The target is an RNA methyltransferase from Gemmata.

Target sequence: MPGPRKTSAKATTDPQLVERVRVVLNGTRSVVEKKLFGGIAWLLNGNVCVGVWQRWLIARLGGDDVAALRDPNVRPFDITGKPMRGWVKVEPAGCATDDELRDWVQQCVAFVRTLPVK

Starting nanobody, numbered sequentially rather than by an antibody scheme: QVQLQESGGGLVQAGGSLRLSCAASGTNFRIIAMGWYRQAPGKERELVASIIDFFGINYADSVKGRFTISRDNAKNTVYLQMNSLKPEDTAVYYCAVFTTDIDDDNTIKTYWGQGTQVTVSS

Modelled complex:
């Protein structure tokens, strides 16, 4: 017997997570914030570094993506039907504390600093 | 509504090159990603390459280093430069365009081209 289904509104980007990311990136030079299809992306030296979309932190980890996906709170990032190598989505439970969020964001910054400036 | 116009397919010998193009036209849309997919007989459609605004480019492993996706934003046109073609690249290639409405950027709509045949002979 199916129970009543929740009718969910279109998910919008979590403003509290956005503000938490802003706090972590405060003091990081050469960061530009851009709105992107219902979410927010932070670019470091012109390279997308980290983002927030709906409930997820979108983390650019480069080659560390495979190891990160072993965490039950981490999902492949996919818009076009194929996971993007180098990127993951982190569930809210995976960045619930400020220390966890800082760790994710700092990993993204460390990777992106290895990329050419755009 | 969004309409897609694909071109550039055909028959080519192994080692050759082709360039596909796909132009999107219509009203009341914002493009967030464009890509190329292919389907060989008896197989499922697979992603070949995509461009996602600000997030970058994704390629199938089988085409990395041989294919290059690019986009002309002024023309809403995506291109696929296919070099070093192999018989295994033979397929119908489809353009896909991922959009949002201008006043509702939380709903992604996908538009598909009609497909263009690429045949690579030995």
């Amino acid at each position: 017997m199916p129970g009543p289904r929740k009718t969910s509104a279109k998910a919008t980007t979590d403003p509290q997570l956005v503000e938490r990311v802003r706090v972590v990136l405060n003091g990081t030079r050469s960061v530009v914030e851009k709105k992107l299809f219902g979410g927010i992306a932070w670019l470091l030296n012109g390279n997308v570094c980290v983002g927030v979309w709906q409930r997820w932190l979108i983390a650019r980890l480069g080659g560390d993506d495979v190891a990160a996906l072993r965490d039950p709170n981490v999902r492949p990032f996919d818009i076009t039907g194929k996971p993007m190598r180098g990127w993951v989505k982190v569930e809210p439970a995976g960045c619930a504390t400020d220390d966890e969020l800082r760790d994710w964001v700092q990993q993204c910054v460390a990777f992106v600093r290895t990329l050419p400036v755009k | 509504q969004v309409q897609l116009q694909e071109s550039g397919g055909g028959l080519v010998q192994a080692g050759g090159s082709l360039r596909l193009s796909c132009a999107a036209s219509g009203t009341n849309f914002r493009i967030i990603a464009m890509g190329w997919y292919r389907q060989a007989p008896g197989k499922e459609r697979e992603l070949v390459a995509s461009i996602i605004d600000f997030f970058g480019i994704n390629y199938a492993d089988s085409v990395k280093g041989r294919f290059t996706i690019s986009r002309d934003n002024a023309k809403n046109t995506v291109y696929l430069q296919m070099n070093s073609l192999k018989p295994e690249d033979t397929a119908v290639y489809y353009c896909a365009v991922f959009t949002t409405d201008i006043d509702d950027d939380n709903t992604i709509k996908t538009y598909w081209g009609q497909g263009t045949q690429v045949t690579v002979s030995s």

All structures and outcomes here are computed predictions, not laboratory measurements.

The first mutant changes I to M at position 52 in CDR2 and F to I at position 98 in CDR3, and it ranks far worse than the start. Originally, binder I52 rests against target I79, T80 and M84, while binder F98 also meets T80. The mutant has no reliable predicted pose, and either substitution could be responsible.

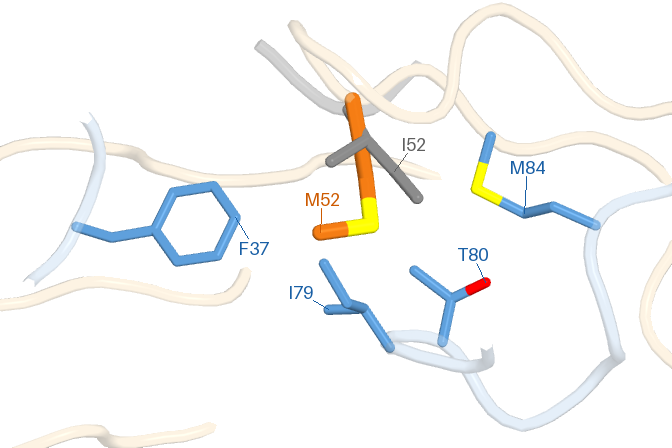
I to M at position 52 near target I79, T80 and M84, with the old side chain gray, the new one orange and target residues blue. Each close-up shows one of several predicted models, with close polar atoms joined by dashes; the text follows the consensus of the predictions, so the two can differ.

N to D at position 106, in CDR3, leaves the ranking about level. Both side chains lie against target K10, and the aspartate adds a hydrogen bond to the backbone of target T12. Elsewhere, the backbone of binder Y59 bonds to target K82, while binder F55 loses target L36. These changes may offset one another.

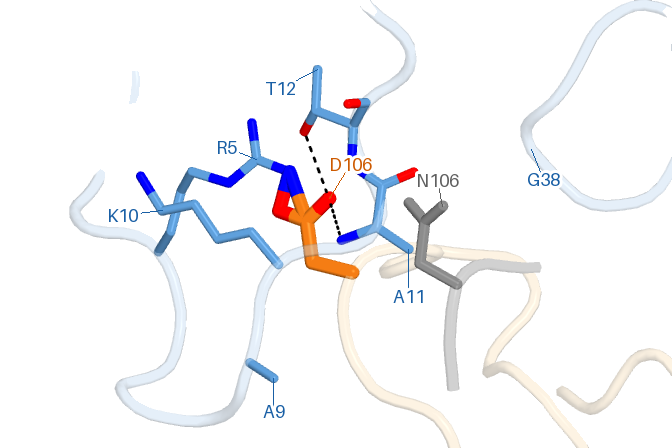
N to D at position 106, beside target K10, A11 and T12.

With F to L at position 98 alone, the design ranks far worse. The ring that met target T80 is gone, and the binder can no longer be placed with confidence. Leucine is also hydrophobic, so the ring's size or flat shape probably matters.

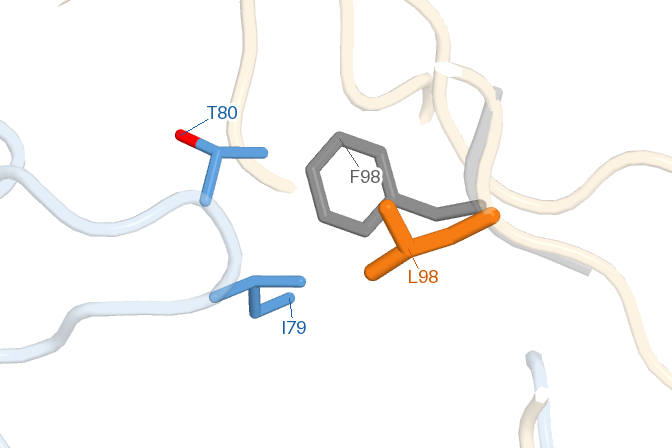
F to L at position 98, with target I79 and T80.

Changing D to I at position 53, in CDR2, ranks better and gives a new running best. The aspartate only grazes target L36, the isoleucine makes no lasting contact, and binder F55 loses target M84. The contacts do not explain the gain, although a nonpolar residue may suit this largely hydrophobic loop.

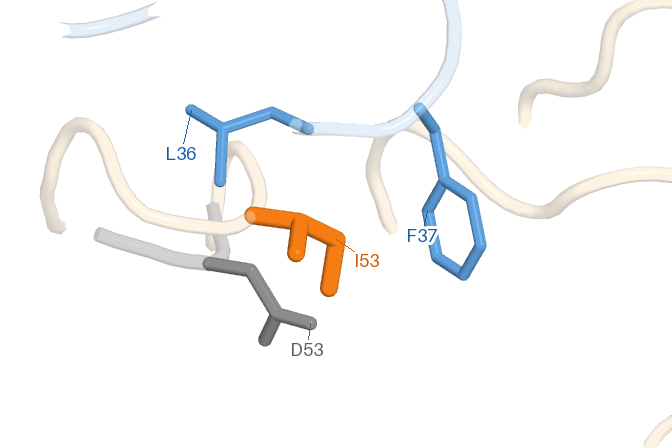
D to I at position 53, near target L36 and F37.

The next mutant pairs I to N at position 52 with D to V at position 103 in CDR3, and ranks far worse. In the running best, binder I52 sits among target F77, I79, T80 and M84, whereas binder D103 hardly reaches target A11. No dependable pose remains. A polar amide in that greasy patch is the likelier cause, though it is not tested alone.

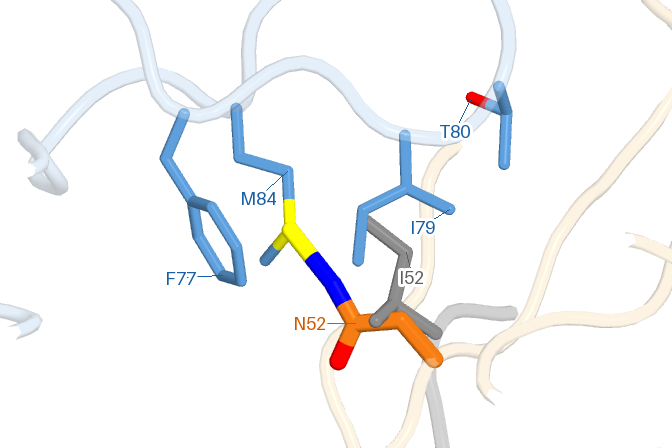
I to N at position 52, among target F77, I79, T80 and M84.

F to Q at position 98 with D to E at position 103 also ranks far worse, leaving the pose uncertain. Binder F98 had covered target I79 and T80. Exchanging that ring for a flexible polar chain plausibly costs more than lengthening an acid at the edge of the interface.

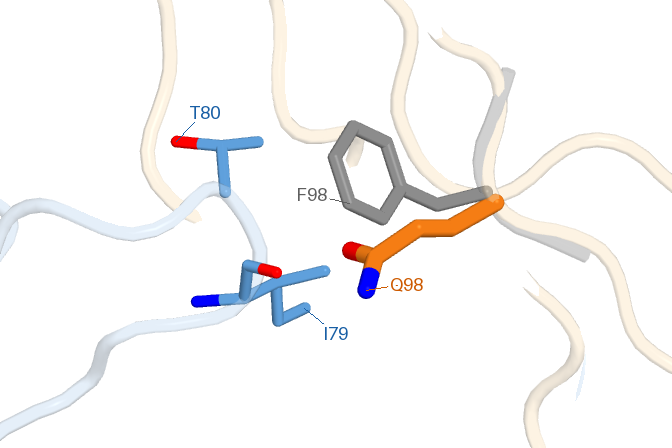
F to Q at position 98, facing target I79 and T80.

I to V at position 57, in CDR2, makes little difference to the ranking and is not kept. Either residue just brushes target M84, so the missing methyl group seems to contribute little.

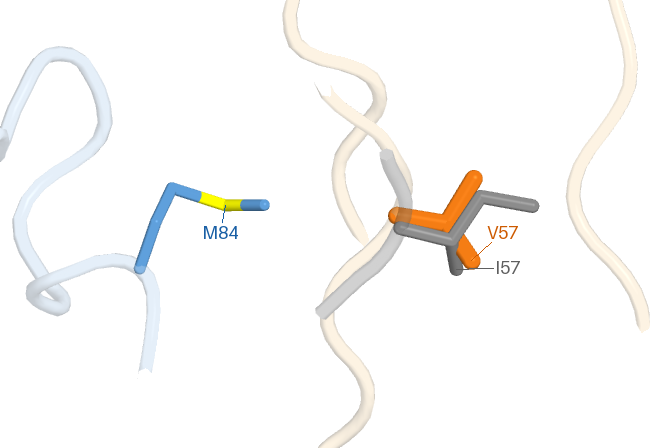
I to V at position 57, next to target M84.

Combining I to Q at position 52 with D to Y at position 105, in CDR3, ranks far worse. Binder D105 had fitted against target A11 and G38, its backbone hydrogen-bonded to target Q54. The mutant finds no convincing pose. Tyrosine may crowd that site, glutamine may be too polar for the patch around position 52, or both.

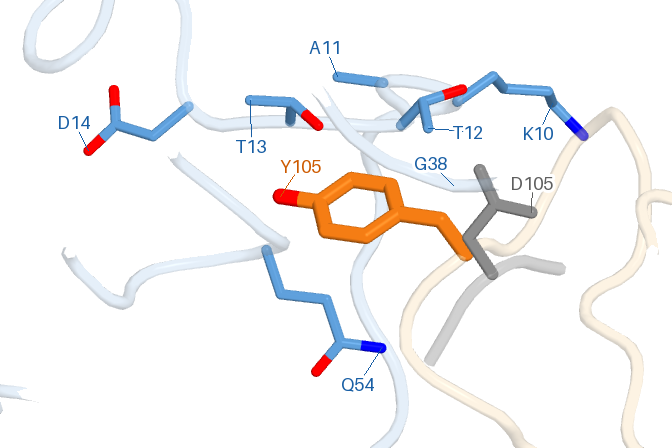
D to Y at position 105, near target A11, G38 and Q54.

F to L at position 98 together with N to D at position 106 ranks far worse. The ring's packing against target I79 and T80 is removed, and no reliable pose emerges. Since the aspartate alone was neutral and the leucine alone very damaging, position 98 is the probable cause.

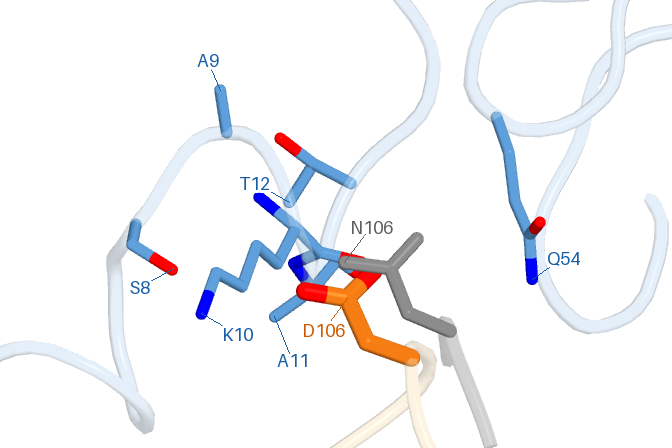
N to D at position 106, with target A9, K10, A11 and Q54.

A mutant carrying I to Y at position 31, in CDR1, and N to H at position 106 ranks worse. Binder I31 had only skimmed target F37, and binder N106 lay loosely by target A9, K10, A11 and Q54. The larger rings may fit poorly, but with the new pose uncertain, the contacts cannot settle this.

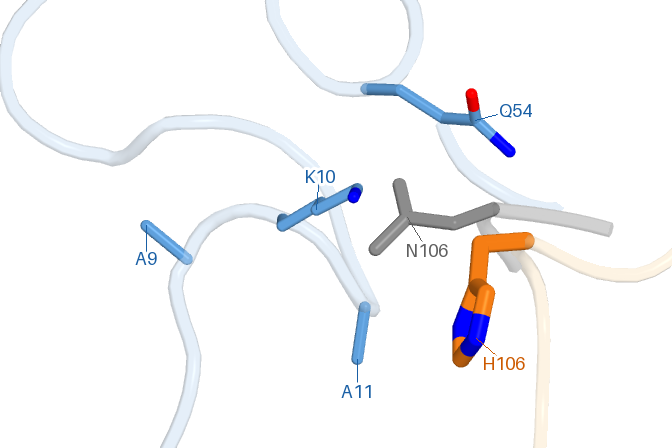
N to H at position 106, beside target A9, K10, A11 and Q54.

After D to F at position 103, the ranking is essentially unchanged, and the running best stands. The faint contact with target A11 disappears, while binder D61 gains a salt bridge to target K82. Tolerance of so different a side chain suggests that position 103 matters little.

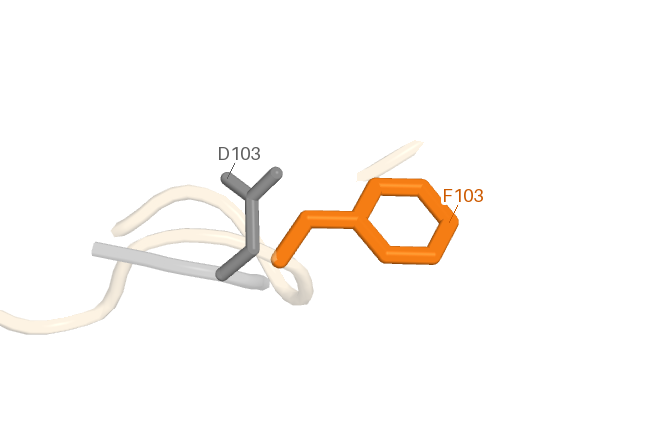
D to F at position 103, with no target residue near enough to draw.

I to N at position 53 ranks worse. Neither residue holds a steady contact with the target, yet the pose shifts. Isoleucine has now outranked both a charged and a neutral polar residue here, suggesting an indirect benefit from its hydrophobicity or its effect on loop shape.

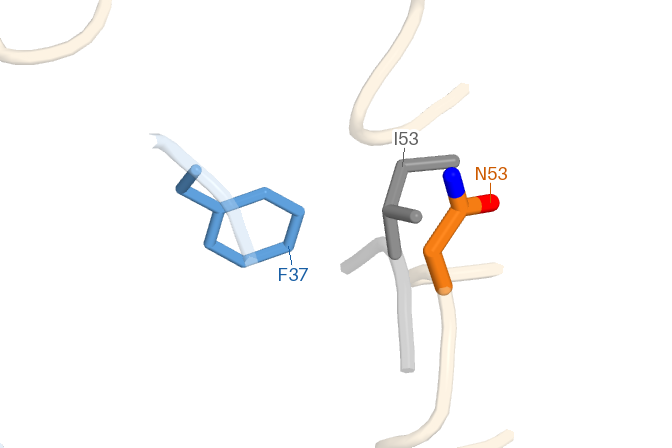
I to N at position 53, near target F37.

F to I at position 55, in CDR2, ranks better and is carried forward. The phenylalanine lay against target L36, I58, F77 and W87; the isoleucine meets target F37, M84 and W87 in a shifted pose. Binder I52 also gains target F37, and binder D61 forms a salt bridge with target K82. A smaller hydrophobic side chain may let the loop settle more comfortably.

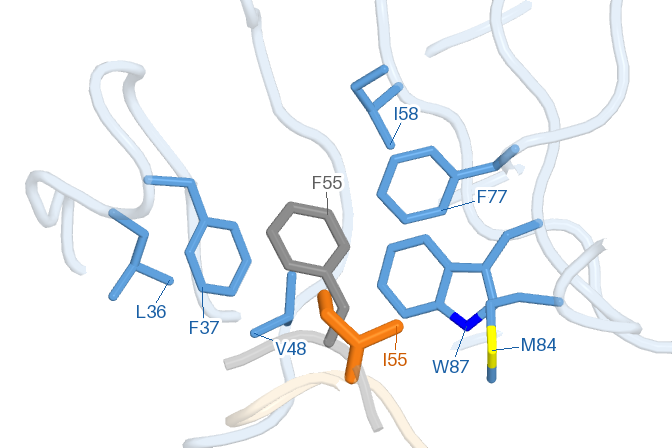
F to I at position 55, among target L36, F37, F77, M84 and W87.

Within CDR2, F to V at position 54 plus G to R at position 56 ranks far worse. Binder F54 had leaned on target L36, with binder G56 just touching target M84, and the mutant cannot be placed reliably. Valine may be too short, or arginine too bulky for a turn that needs glycine's flexibility.

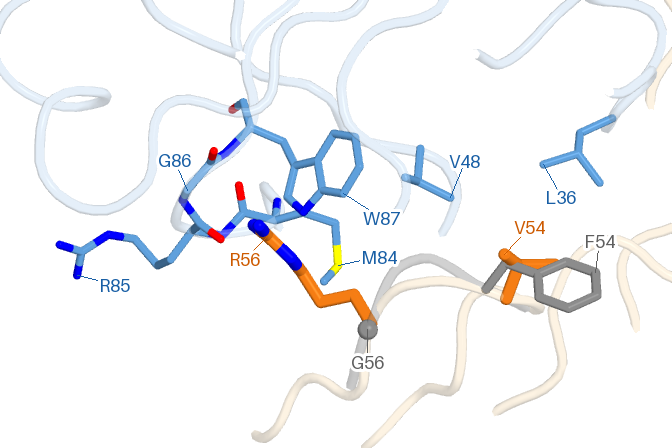
F to V at position 54 and G to R at position 56, near target L36, V48, M84 and W87.

With D to T at position 104, in CDR3, the design ranks better and becomes the running best. Neither side chain engages the target consistently, though binder I108 now reaches target I79. Removing one charge from a run of aspartates might help the loop settle, but direct contacts offer no explanation.

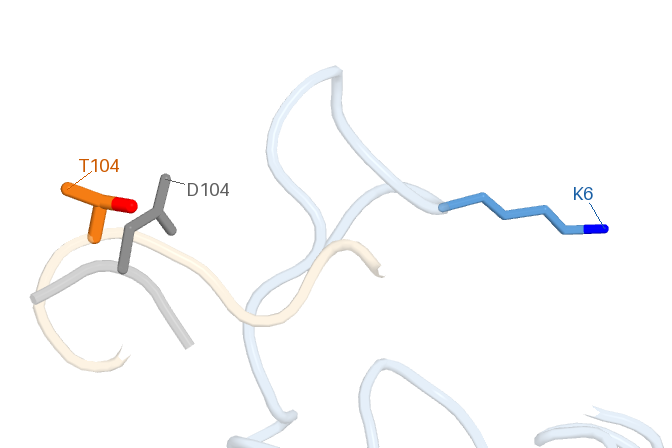
D to T at position 104, with target K6.

N to I at position 106 ranks worse. By now the asparagine hydrogen-bonds to target T13 and the backbone of target G38, which an isoleucine side chain cannot do. The replacement rests on target A9 and Q54, and the binder shifts, its Y37 and S50 losing their hydrogen bonds to target T80. New CDR1 packing apparently fails to compensate.

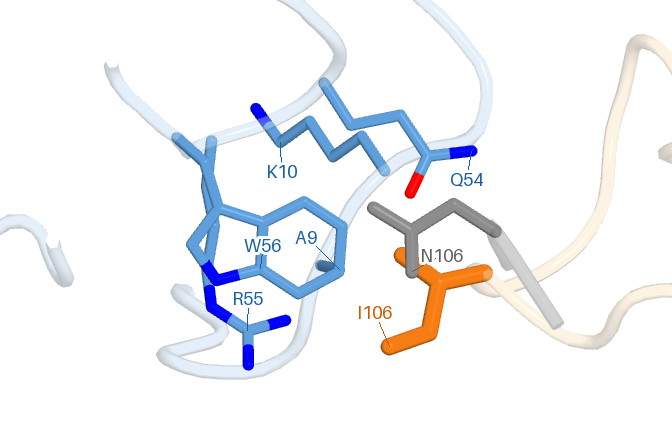
N to I at position 106, near target A9, K10 and Q54.

F to L at position 54 with Y to E at position 59, both in CDR2, ranks better, and both are kept. Where the ring met target L36, leucine reaches target K34, L36 and V48. Position 59 retains its backbone hydrogen bond to target K82, whose positive charge may suit glutamate, although no salt bridge between them appears. Binder R30 gains target F37 and G38, while binder I108 leaves target I79. Neither substitution can be credited alone.

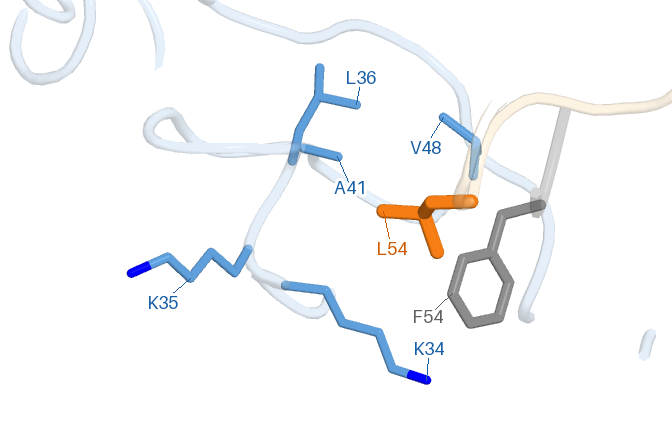
F to L at position 54, against target K34, L36 and V48.

This mutant is the overall best, ranking far better than the start with a confidently predicted interface. It carries D to I at position 53, F to L at position 54, F to I at position 55, Y to E at position 59 and D to T at position 104.

Final sequence: QVQLQESGGGLVQAGGSLRLSCAASGTNFRIIAMGWYRQAPGKERELVASIIILIGINEADSVKGRFTISRDNAKNTVYLQMNSLKPEDTAVYYCAVFTTDIDTDNTIKTYWGQGTQVTVSS

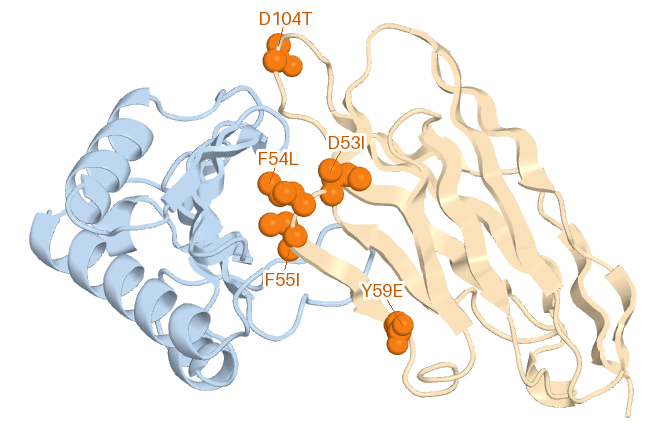
The final complex, with the target pale blue, the binder pale orange and side chains that differ from the start as orange spheres.

The predictions favor a hydrophobic CDR2 against the target's nonpolar surface. Binder I52 covers target F37, F77, I79 and M84; binder L54 lies on the strand residues K34, L36 and V48 of the target; and binder I55 meets target L36, F77, M84 and W87. Isoleucine is also preferred at position 53, and threonine over aspartate at 104, both apparently for indirect reasons. Position 98 favors phenylalanine over target I79 and T80.

Polar contacts surround this core. Binder Y37 and S50 hydrogen-bond to target T80, binder N58 to the backbone of target K82 and P83, and binder D105 to target G38, W53 and Q54. Position 106 suits a small polar side chain, while positions 57 and 103 show some latitude.

The clearest things to avoid are losing the ring at 98, a polar residue at 53 and isoleucine at 106. Replacing I52, adding bulk at 31, 56 or 105, and shortening 54 to valine also look unfavorable, though that evidence comes only from paired substitutions.